# Tuning a nanobody against a TFIIB-type zinc ribbon protein

The target is a TFIIB-type zinc ribbon-containing protein from Methanomicrobia, or possibly one domain of it. The binder is a 121-residue nanobody, numbered sequentially rather than by an antibody scheme.

Target: MEEDFSIEPDEKMIKVCPVCGNSDLYYEAGGYMGMVYHCKNCGYIGSLVVEANEEMIKKIKEDYRSEKDKKNE

Starting nanobody: QVQLVESGGGLVQAGGSLRLSCAASGYVSDILVVGWFRQAPGKEREGVAAMYMRSGVALYADSVKGRFTISRDKGKNTVYLQMDSLKPEDTATYYCAAIRIDRGGGISMHWGQGTQVTVSS

Folding the sequences together gives this model.
Amino acid sequence: MEEDFSIEPDEKMIKVCPVCGNSDLYYEAGGYMGMVYHCKNCGYIGSLVVEANEEMIKKIKEDYRSEKDKKNE
Amino acid sequence: QVQLVESGGGLVQAGGSLRLSCAASGYVSDILVVGWFRQAPGKEREGVAAMYMRSGVALYADSVKGRFTISRDKGKNTVYLQMDSLKPEDTATYYCAAIRIDRGGGISMHWGQGTQVTVSS
């Protein structure tokens, strides 16, 4: 059984927070810590950023919410 | 309180393959994402691949896309990096890292000690 998959040639990859999947990031250069990203949504600070399309971002956000839901009971 | 231990590094000829392992212990159920990073002498550390532990989503740097595959053994707290079609420019110390969300919502990043990969031409 095969599904005909279509790979969209203009699928946009954007930089998002590896924790919450939000794109509201800023990049800090020239500080003590060197070059790091800050996420304005969840407070992540670190050198990792991920490039993801819309489907990947949805899954990142689902994982984040699932982890937060475990902490809240 | 997560400990990460990398293994599987070594010397390999160009075009060859290696498989790295990252074994996690401690509070592993709180791990959100595990990533592989690498650093060559005189260069900045760069991200290579990442895997989200709940969903299984895998993401790759452009420089390794199609050649490297990140995976996980579901019954074990081990993440793998399969590296195929290796090139001399892949030579680096490879680190695994985990991003964890604790009970208070705090975000922390934990690093292994690294494993050396050397690709000869």
């Amino acid at each position: 059984m095969e599904e005909d998959f279509s790979i969209e040639p203009d699928e946009k990859m954007i930089k998002v927070c590896p924790v919450c999947g939000n794109s509201d990031l800023y990049y800090e250069a020239g500080g003590y810590m060197g070059m790091v990203y800050h996420c304005k949504n969840c407070g992540y600070i670190g050198s990792l950023v991920v490039e993801a399309n819309e489907e990947m971002i949805k899954k990142i956000k689902e994982d984040y919410r699932s982890e937060k839901d475990k902490k809240n009971e | 309180q997560v400990q990460l231990v990398e293994s599987g590094g070594g010397l390999v000829q160009a075009g060859g393959s290696l498989r790295l392992s990252c074994a996690a212990s401690g509070y592993v159920s709180d791990i959100l994402v595990v990533g592989w990073f690498r650093q060559a002498p005189g260069k900045e550390r760069e991200g290579v691949a990442a895997m989200y532990m709940r969903s299984g989503v895998a993401l790759y740097a452009d420089s390794v896309k199609g050649r490297f595959t990140i995976s996980r053994d579901k019954g074990k707290n081990t993440v793998y990096l399969q590296m195929d079609s290796l090139k001399p420019e892949d030579t680096a110390t490879y680190y695994c890292a985990a991003i964890r969300i604790d009970r208070g919502g705090g975000i922390s990043m934990h690093w292994g000690q690294g494993t050396q990969v050397t690709v000869s031409s």

The site combines a largely nonpolar patch (target Pro18, Val19, Tyr44 and Leu48) with a charged helix running from about Met56 to Lys68. CDR3 covers the patch, CDR2 lies along the helix, and CDR1 reaches its far end.

All structures and effects of sequence changes here come from computer prediction, not measurement. Each trial modifies the best design so far, called the template, and substitutions always refer to the binder.

## Trial 1: S29Y/R54S/S55A/D102Y

In CDR2, Arg54 forms a salt bridge with target Glu67, and Ser55 hydrogen-bonds to Asp63. Ser29 and Asp102 only graze the target. In terms of predicted binding, this set is a step backward. No reliable complex emerges. Losing the serine hydroxyl may matter, but the four effects cannot be separated.

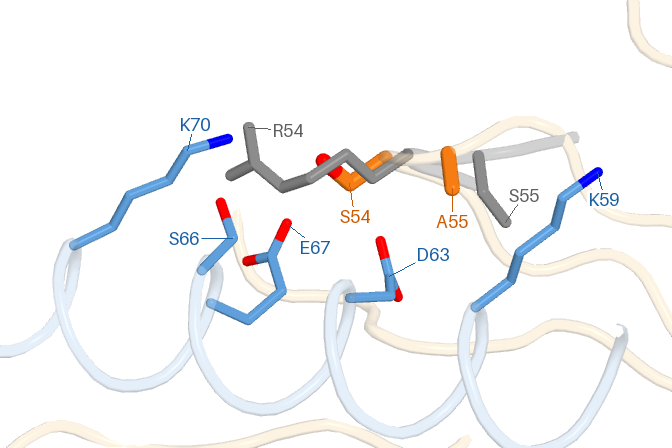
R54S and S55A beside target Asp63, Ser66 and Glu67, with old side chains gray, new ones orange and target residues blue. Only one of the repeated predictions is pictured each time, with dashes for its possible hydrogen bonds; the discussion ignores those that don't recur across predictions.

## Trial 2: D30K/R54I

Asp30 in CDR1 pairs with target Lys71 but sits near the like-charged Glu67, while Arg54 pairs with Glu67 but sits near Lys70. Compared with the template, this binder shows a gain in predicted affinity, and it becomes the new template.

Lys30 now forms a salt bridge with Glu67 and hydrogen-bonds to its backbone. Ile54 rests against target Asp63, Ser66 and Glu67, with a backbone hydrogen bond to Asp63. Together they plausibly remove two repulsions while keeping a partner for Glu67.

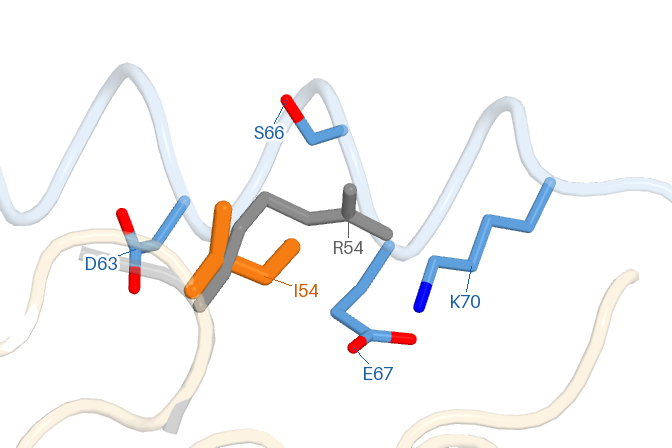
R54I with target Asp63, Ser66, Glu67 and Lys70.

## Trial 3: Y27N

Tyr27 in CDR1 just brushes target Asn72. The computed verdict on Y27N is inconsequential, so the template stays. Asn27 is equally peripheral, near Glu73, which suggests the ring contributes little.

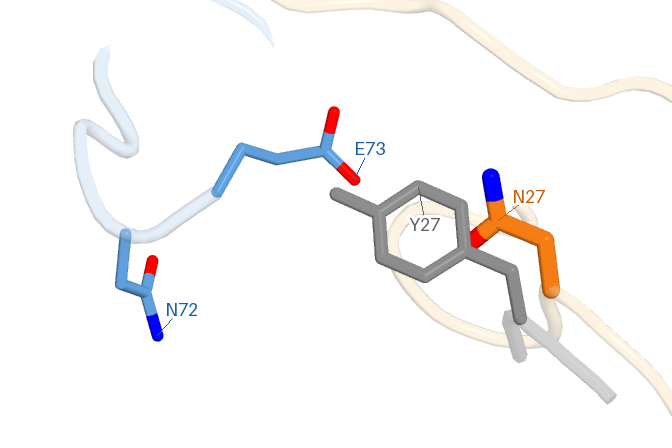
Y27N near target Asn72 and Glu73.

## Trial 4: S29V

Ser29 in CDR1 has only a glancing contact with target Asn72. For modelled binding, S29V is a step backward. Val29 finds no stable partner, and neighboring Lys30 loses its hydrogen bond to the target's Glu67 backbone. The branched side chain may disturb the loop.

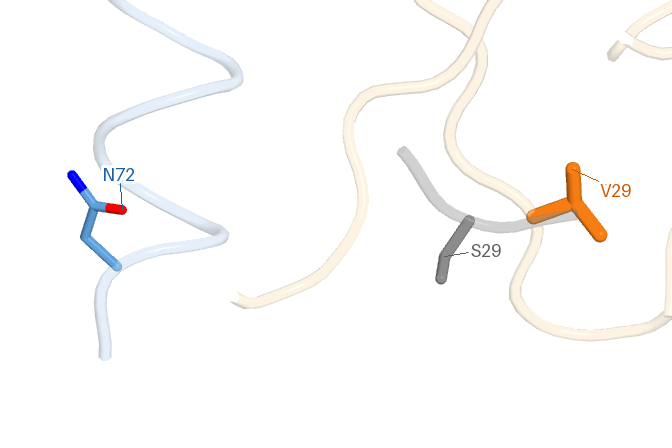
S29V near target Asn72.

## Trial 5: I99P

Ile99 in CDR3 sits against target Pro18 and Val19. Relative to the template, I99P shows a large loss of predicted affinity. The binder has no dependable placement. Proline restricts the backbone and lacks an amide hydrogen, so it may distort CDR3 as well as shorten the side chain's reach.

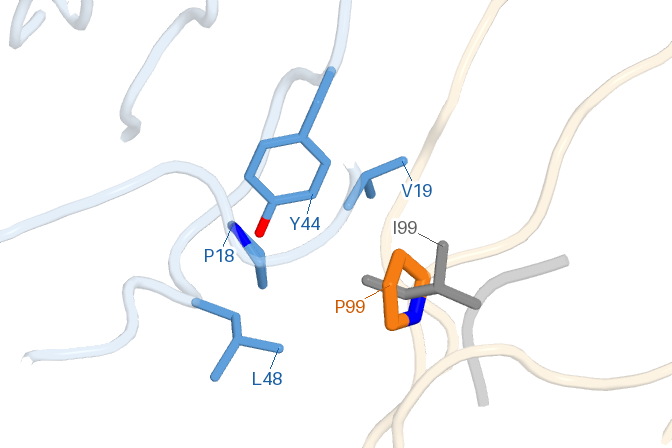
I99P with target Pro18, Val19, Tyr44 and Leu48.

## Trial 6: I54K

Ile54 lies across target Asp63, Ser66 and Glu67. The predicted effect of I54K is detrimental. Lys54 hardly reaches either acid, and the backbone hydrogen bond to Asp63 disappears. Despite the surrounding charges, this spot appears to favor nonpolar packing.

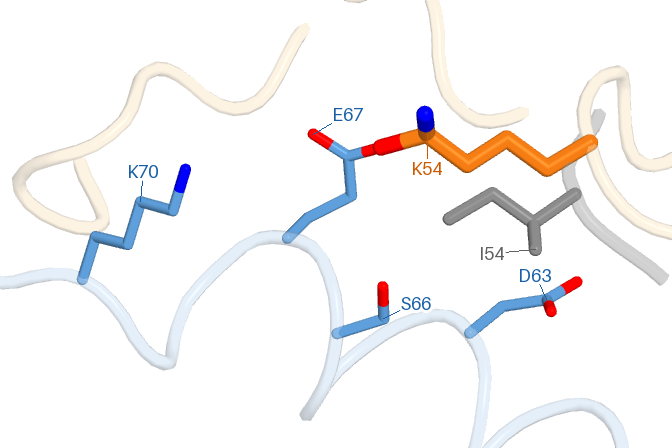
I54K with target Asp63, Ser66, Glu67 and Lys70.

## Trial 7: K30N/I54V

Lys30 holds target Glu67, and Ile54 covers the helix beside it. In predicted binding, this pair falls behind the template. Asn30 loses both the salt bridge and the hydrogen bond, while Val54 keeps its bond to Asp63 but loses Ser66. Either shortening could be responsible.

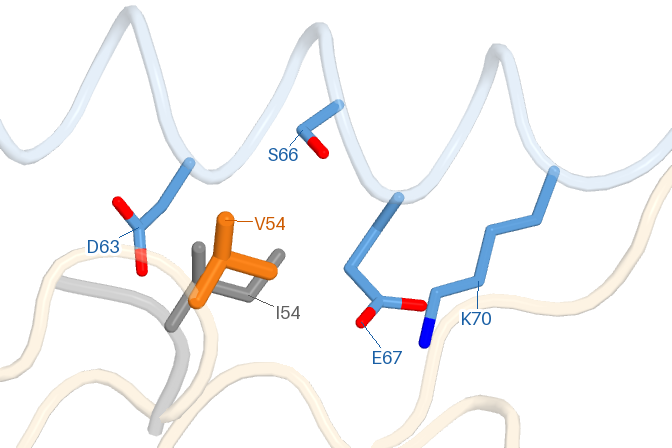
I54V with target Asp63, Ser66, Glu67 and Lys70.

## Trial 8: M53K

Met53 in CDR2 skims target Asp63. The binder carrying M53K shows essentially no change in predicted affinity and is not kept. Lys53 comes near the like-charged Lys70 of the target, apparently at little cost in this marginal position.

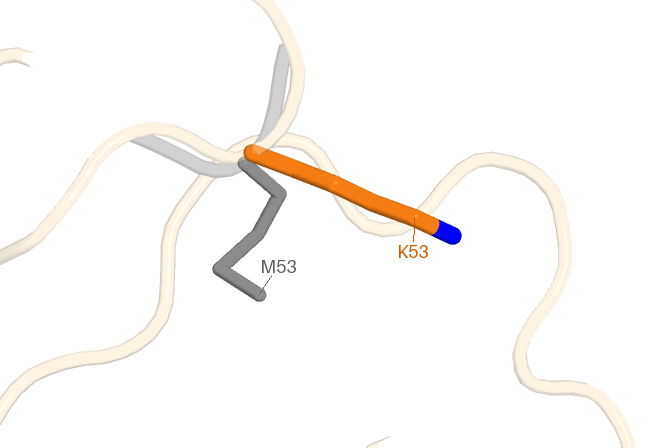
M53K, with no target residue close enough to be drawn.

## Trial 9: R103Y

Arg103 in CDR3 forms a salt bridge with target Glu73 while sitting near Lys71. R103Y is computed to be inconsequential, leaving the template unchanged. Tyr103 leans on Asn72 instead. Giving up an attraction and a repulsion together may roughly cancel out.

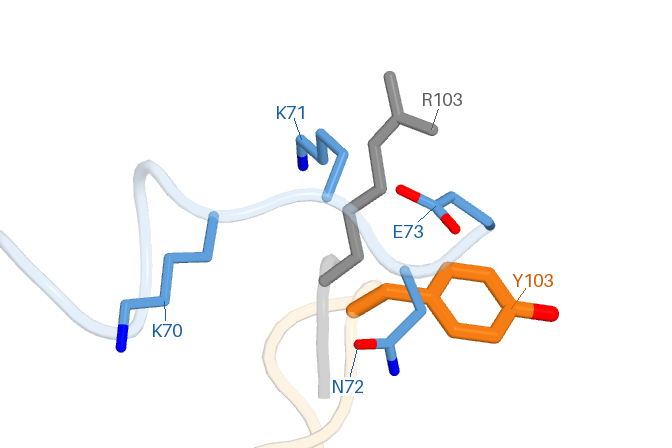
R103Y with target Lys70, Lys71, Asn72 and Glu73.

## Trial 10: S55Y

Ser55 hydrogen-bonds to target Asp63 through both its backbone and its side chain. In terms of expected binding, S55Y is a large step backward. No convincing complex forms. Tyrosine keeps a hydroxyl, but probably holds it too far out and crowds the helix.

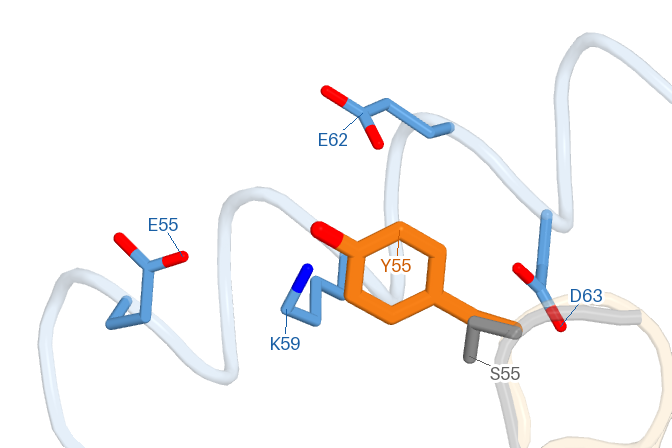
S55Y, overlaid on the template's pose, with target Glu55, Lys59, Glu62 and Asp63.

## Trial 11: V57L

Val57 in CDR2 contacts only Lys59 of the target. With V57L the binder gains predicted affinity, and this becomes the template. Leu57 reaches target Met56 and Ile60 as well, so its extra length probably buries more of the helix's nonpolar face.

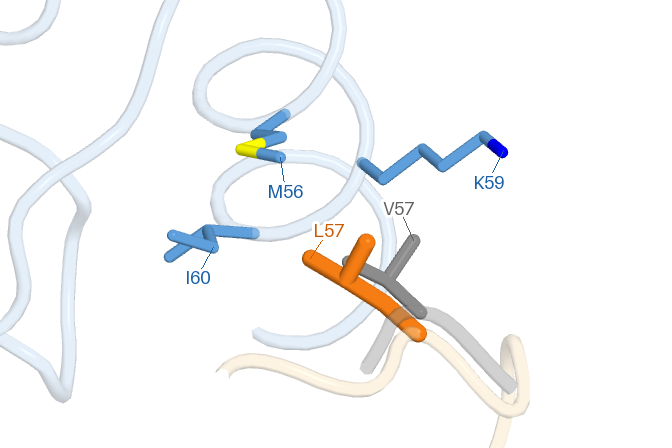
V57L with target Met56, Lys59 and Ile60.

## Trial 12: Y52F/L57G

Tyr52 in CDR2 hydrogen-bonds to the backbone of target Pro18 and touches Ile60 and Asp63, while Leu57 covers the adjoining helix. The computed verdict is strongly detrimental. The complex cannot be modelled reliably. Phenylalanine removes a hydrogen-bond donor and glycine an entire side chain, and either could explain the result.

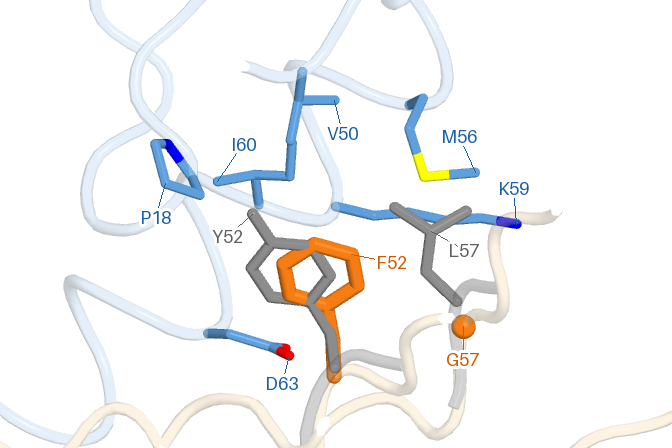
Y52F and L57G with target Pro18, Met56, Lys59 and Ile60.

## Trial 13: K30N/L32R/I99M/I107V

Lys30 binds target Glu67, while Leu32 in CDR1 and Ile99 and Ile107 in CDR3 all touch Val19. For predicted binding, this set is a major setback. The binder shifts: Arg32 keeps only Glu67, Met99 has no consistent contact, and Asn30 and Val107 make faint ones. Dismantling the hydrophobic cluster around Val19 is a plausible cause.

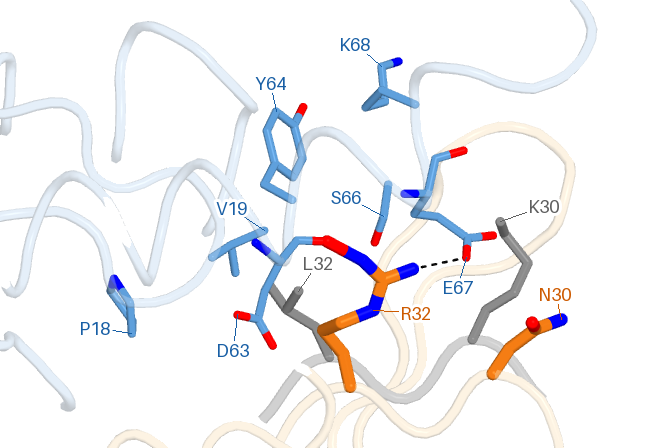
L32R and K30N with target Val19, Asp63, Tyr64 and Glu67.

## Trial 14: I99Y

Ile99 now contacts target Pro18, Val19 and Tyr44. Compared with the template, I99Y shows a loss of modelled affinity. Tyr99 trades those contacts for Leu48, Tyr52 loses its packing with Pro18, and Lys30 loses both bonds to Glu67. With these neighbors, the ring seems to unsettle the interface.

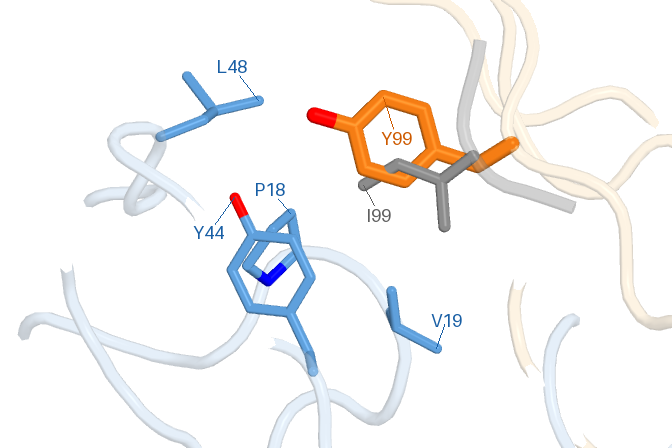
I99Y with target Pro18, Val19, Tyr44 and Leu48.

## Trial 15: Y52S/S55L/L57Y/I107V

Tyr52, Ser55 and Leu57 hold CDR2 against target Pro18 and the helix, and Ile107 touches Val19, Cys42 and Tyr44. The predicted effect is severely detrimental. No trustworthy binding mode remains. Leucine cannot replace the Ser55 side-chain bond to Asp63, though any of the four changes may contribute.

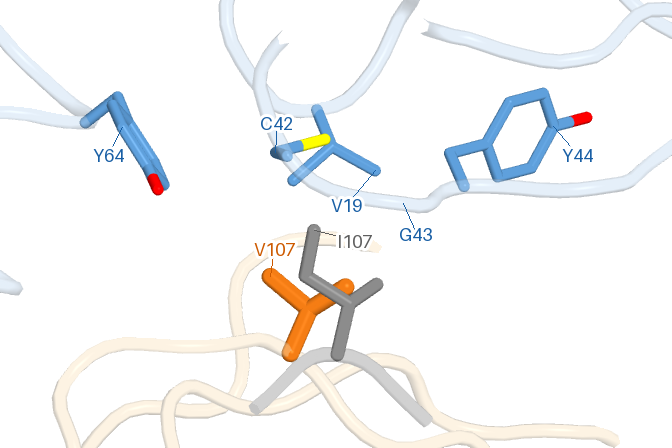
I107V with target Val19, Cys42, Tyr44 and Tyr64.

## Trial 16: I101V

Ile101 in CDR3 touches target Val19 and Tyr64. In computed binding, I101V is neither a gain nor a loss, so Ile101 stays. Val101 retains only Tyr64, suggesting that this position's contact with Val19 is dispensable.

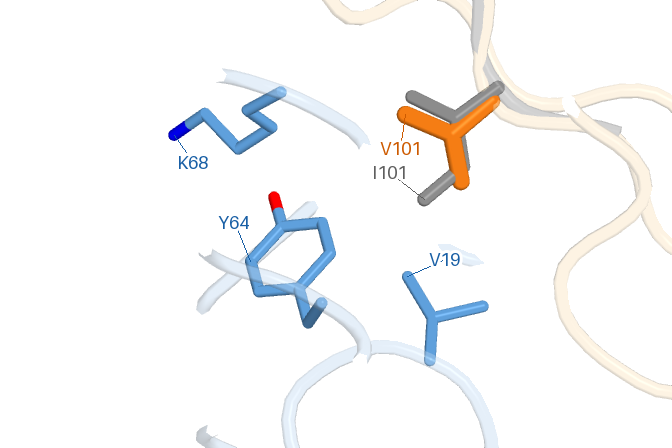
I101V with target Val19, Tyr64 and Lys68.

## Trial 17: Y52Q/I54R

Tyr52 spans target Pro18 and the helix, where Ile54 also rests. This binder shows a steep loss of predicted affinity. Gln52 still hydrogen-bonds to Pro18 but packs only against Ile60. Arg54 bonds to Asp63 and Ser66, yet again approaches Lys70, and Lys30 loses its bonds to Glu67. The new polar contacts apparently cannot make up for these disruptions.

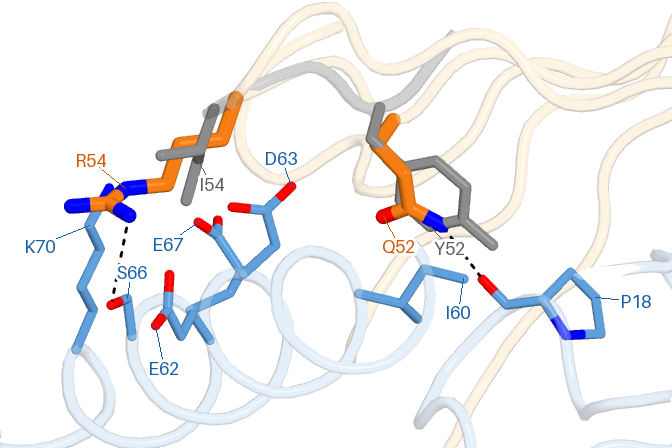
I54R and Y52Q with target Pro18, Ile60, Asp63, Ser66 and Lys70.

## Trial 18: Y52W/I99Y/I101V/M109E

Tyr52 bonds to target Pro18, Ile99 and Ile101 flank Val19, and Met109 in CDR3 lightly touches Tyr44 and Leu48. The computed verdict is beneficial, and all four substitutions are kept.

Trp52 preserves the Pro18 hydrogen bond and adds target Val50. Tyr99 meets Tyr44 and Leu48, Val101 meets Tyr64 and Glu67, and Glu109 hydrogen-bonds to the Ser47 backbone, although Lys30 loses its salt bridge. Alone, I99Y is predicted to hurt and I101V to be neutral, so the gain presumably comes from Y52W, M109E or the way the four fit together.

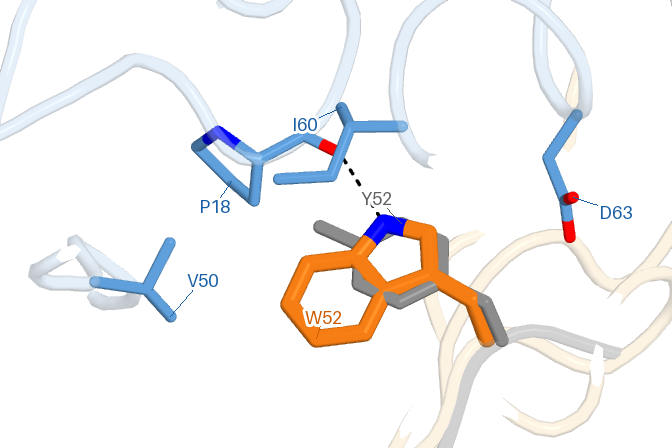
Y52W with target Pro18, Val50, Ile60 and Asp63.

## What this target wants

The best design is the one from trial 18, carrying D30K/Y52W/R54I/V57L/I99Y/I101V/M109E. It has a confidently modelled interface and is predicted to bind far better than the starting nanobody.

Final nanobody: QVQLVESGGGLVQAGGSLRLSCAASGYVSKILVVGWFRQAPGKEREGVAAMWMISGLALYADSVKGRFTISRDKGKNTVYLQMDSLKPEDTATYYCAAYRVDRGGGISEHWGQGTQVTVSS

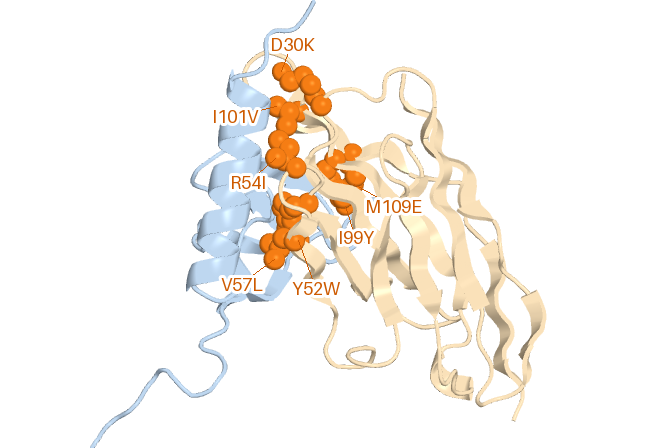
The final complex, with the target pale blue, the binder pale orange and side chains that differ from the start as orange spheres.

The predictions favor a closely fitted CDR2. That means a large aromatic at binder position 52 that can donate a hydrogen bond to target Pro18, isoleucine at 54 against the helix, serine at 55 for Asp63, and leucine at 57 to reach Met56 and Ile60.

Elsewhere, they favor lysine at binder position 30 near target Glu67, and hydrophobic side chains at 32, 99, 101 and 107 over Val19, Tyr44, Leu48 and Tyr64. Tyr99 and Glu109 are supported only as part of the final combination. Positions 27, 53 and 103 tolerate the one change tried at each.

The predictions argue against a positive charge at 54, bulk at 55, proline at 99 and valine at 29. Even on this charged helix, close packing and well-placed hydrogen bonds appear to count for more than extra salt bridges.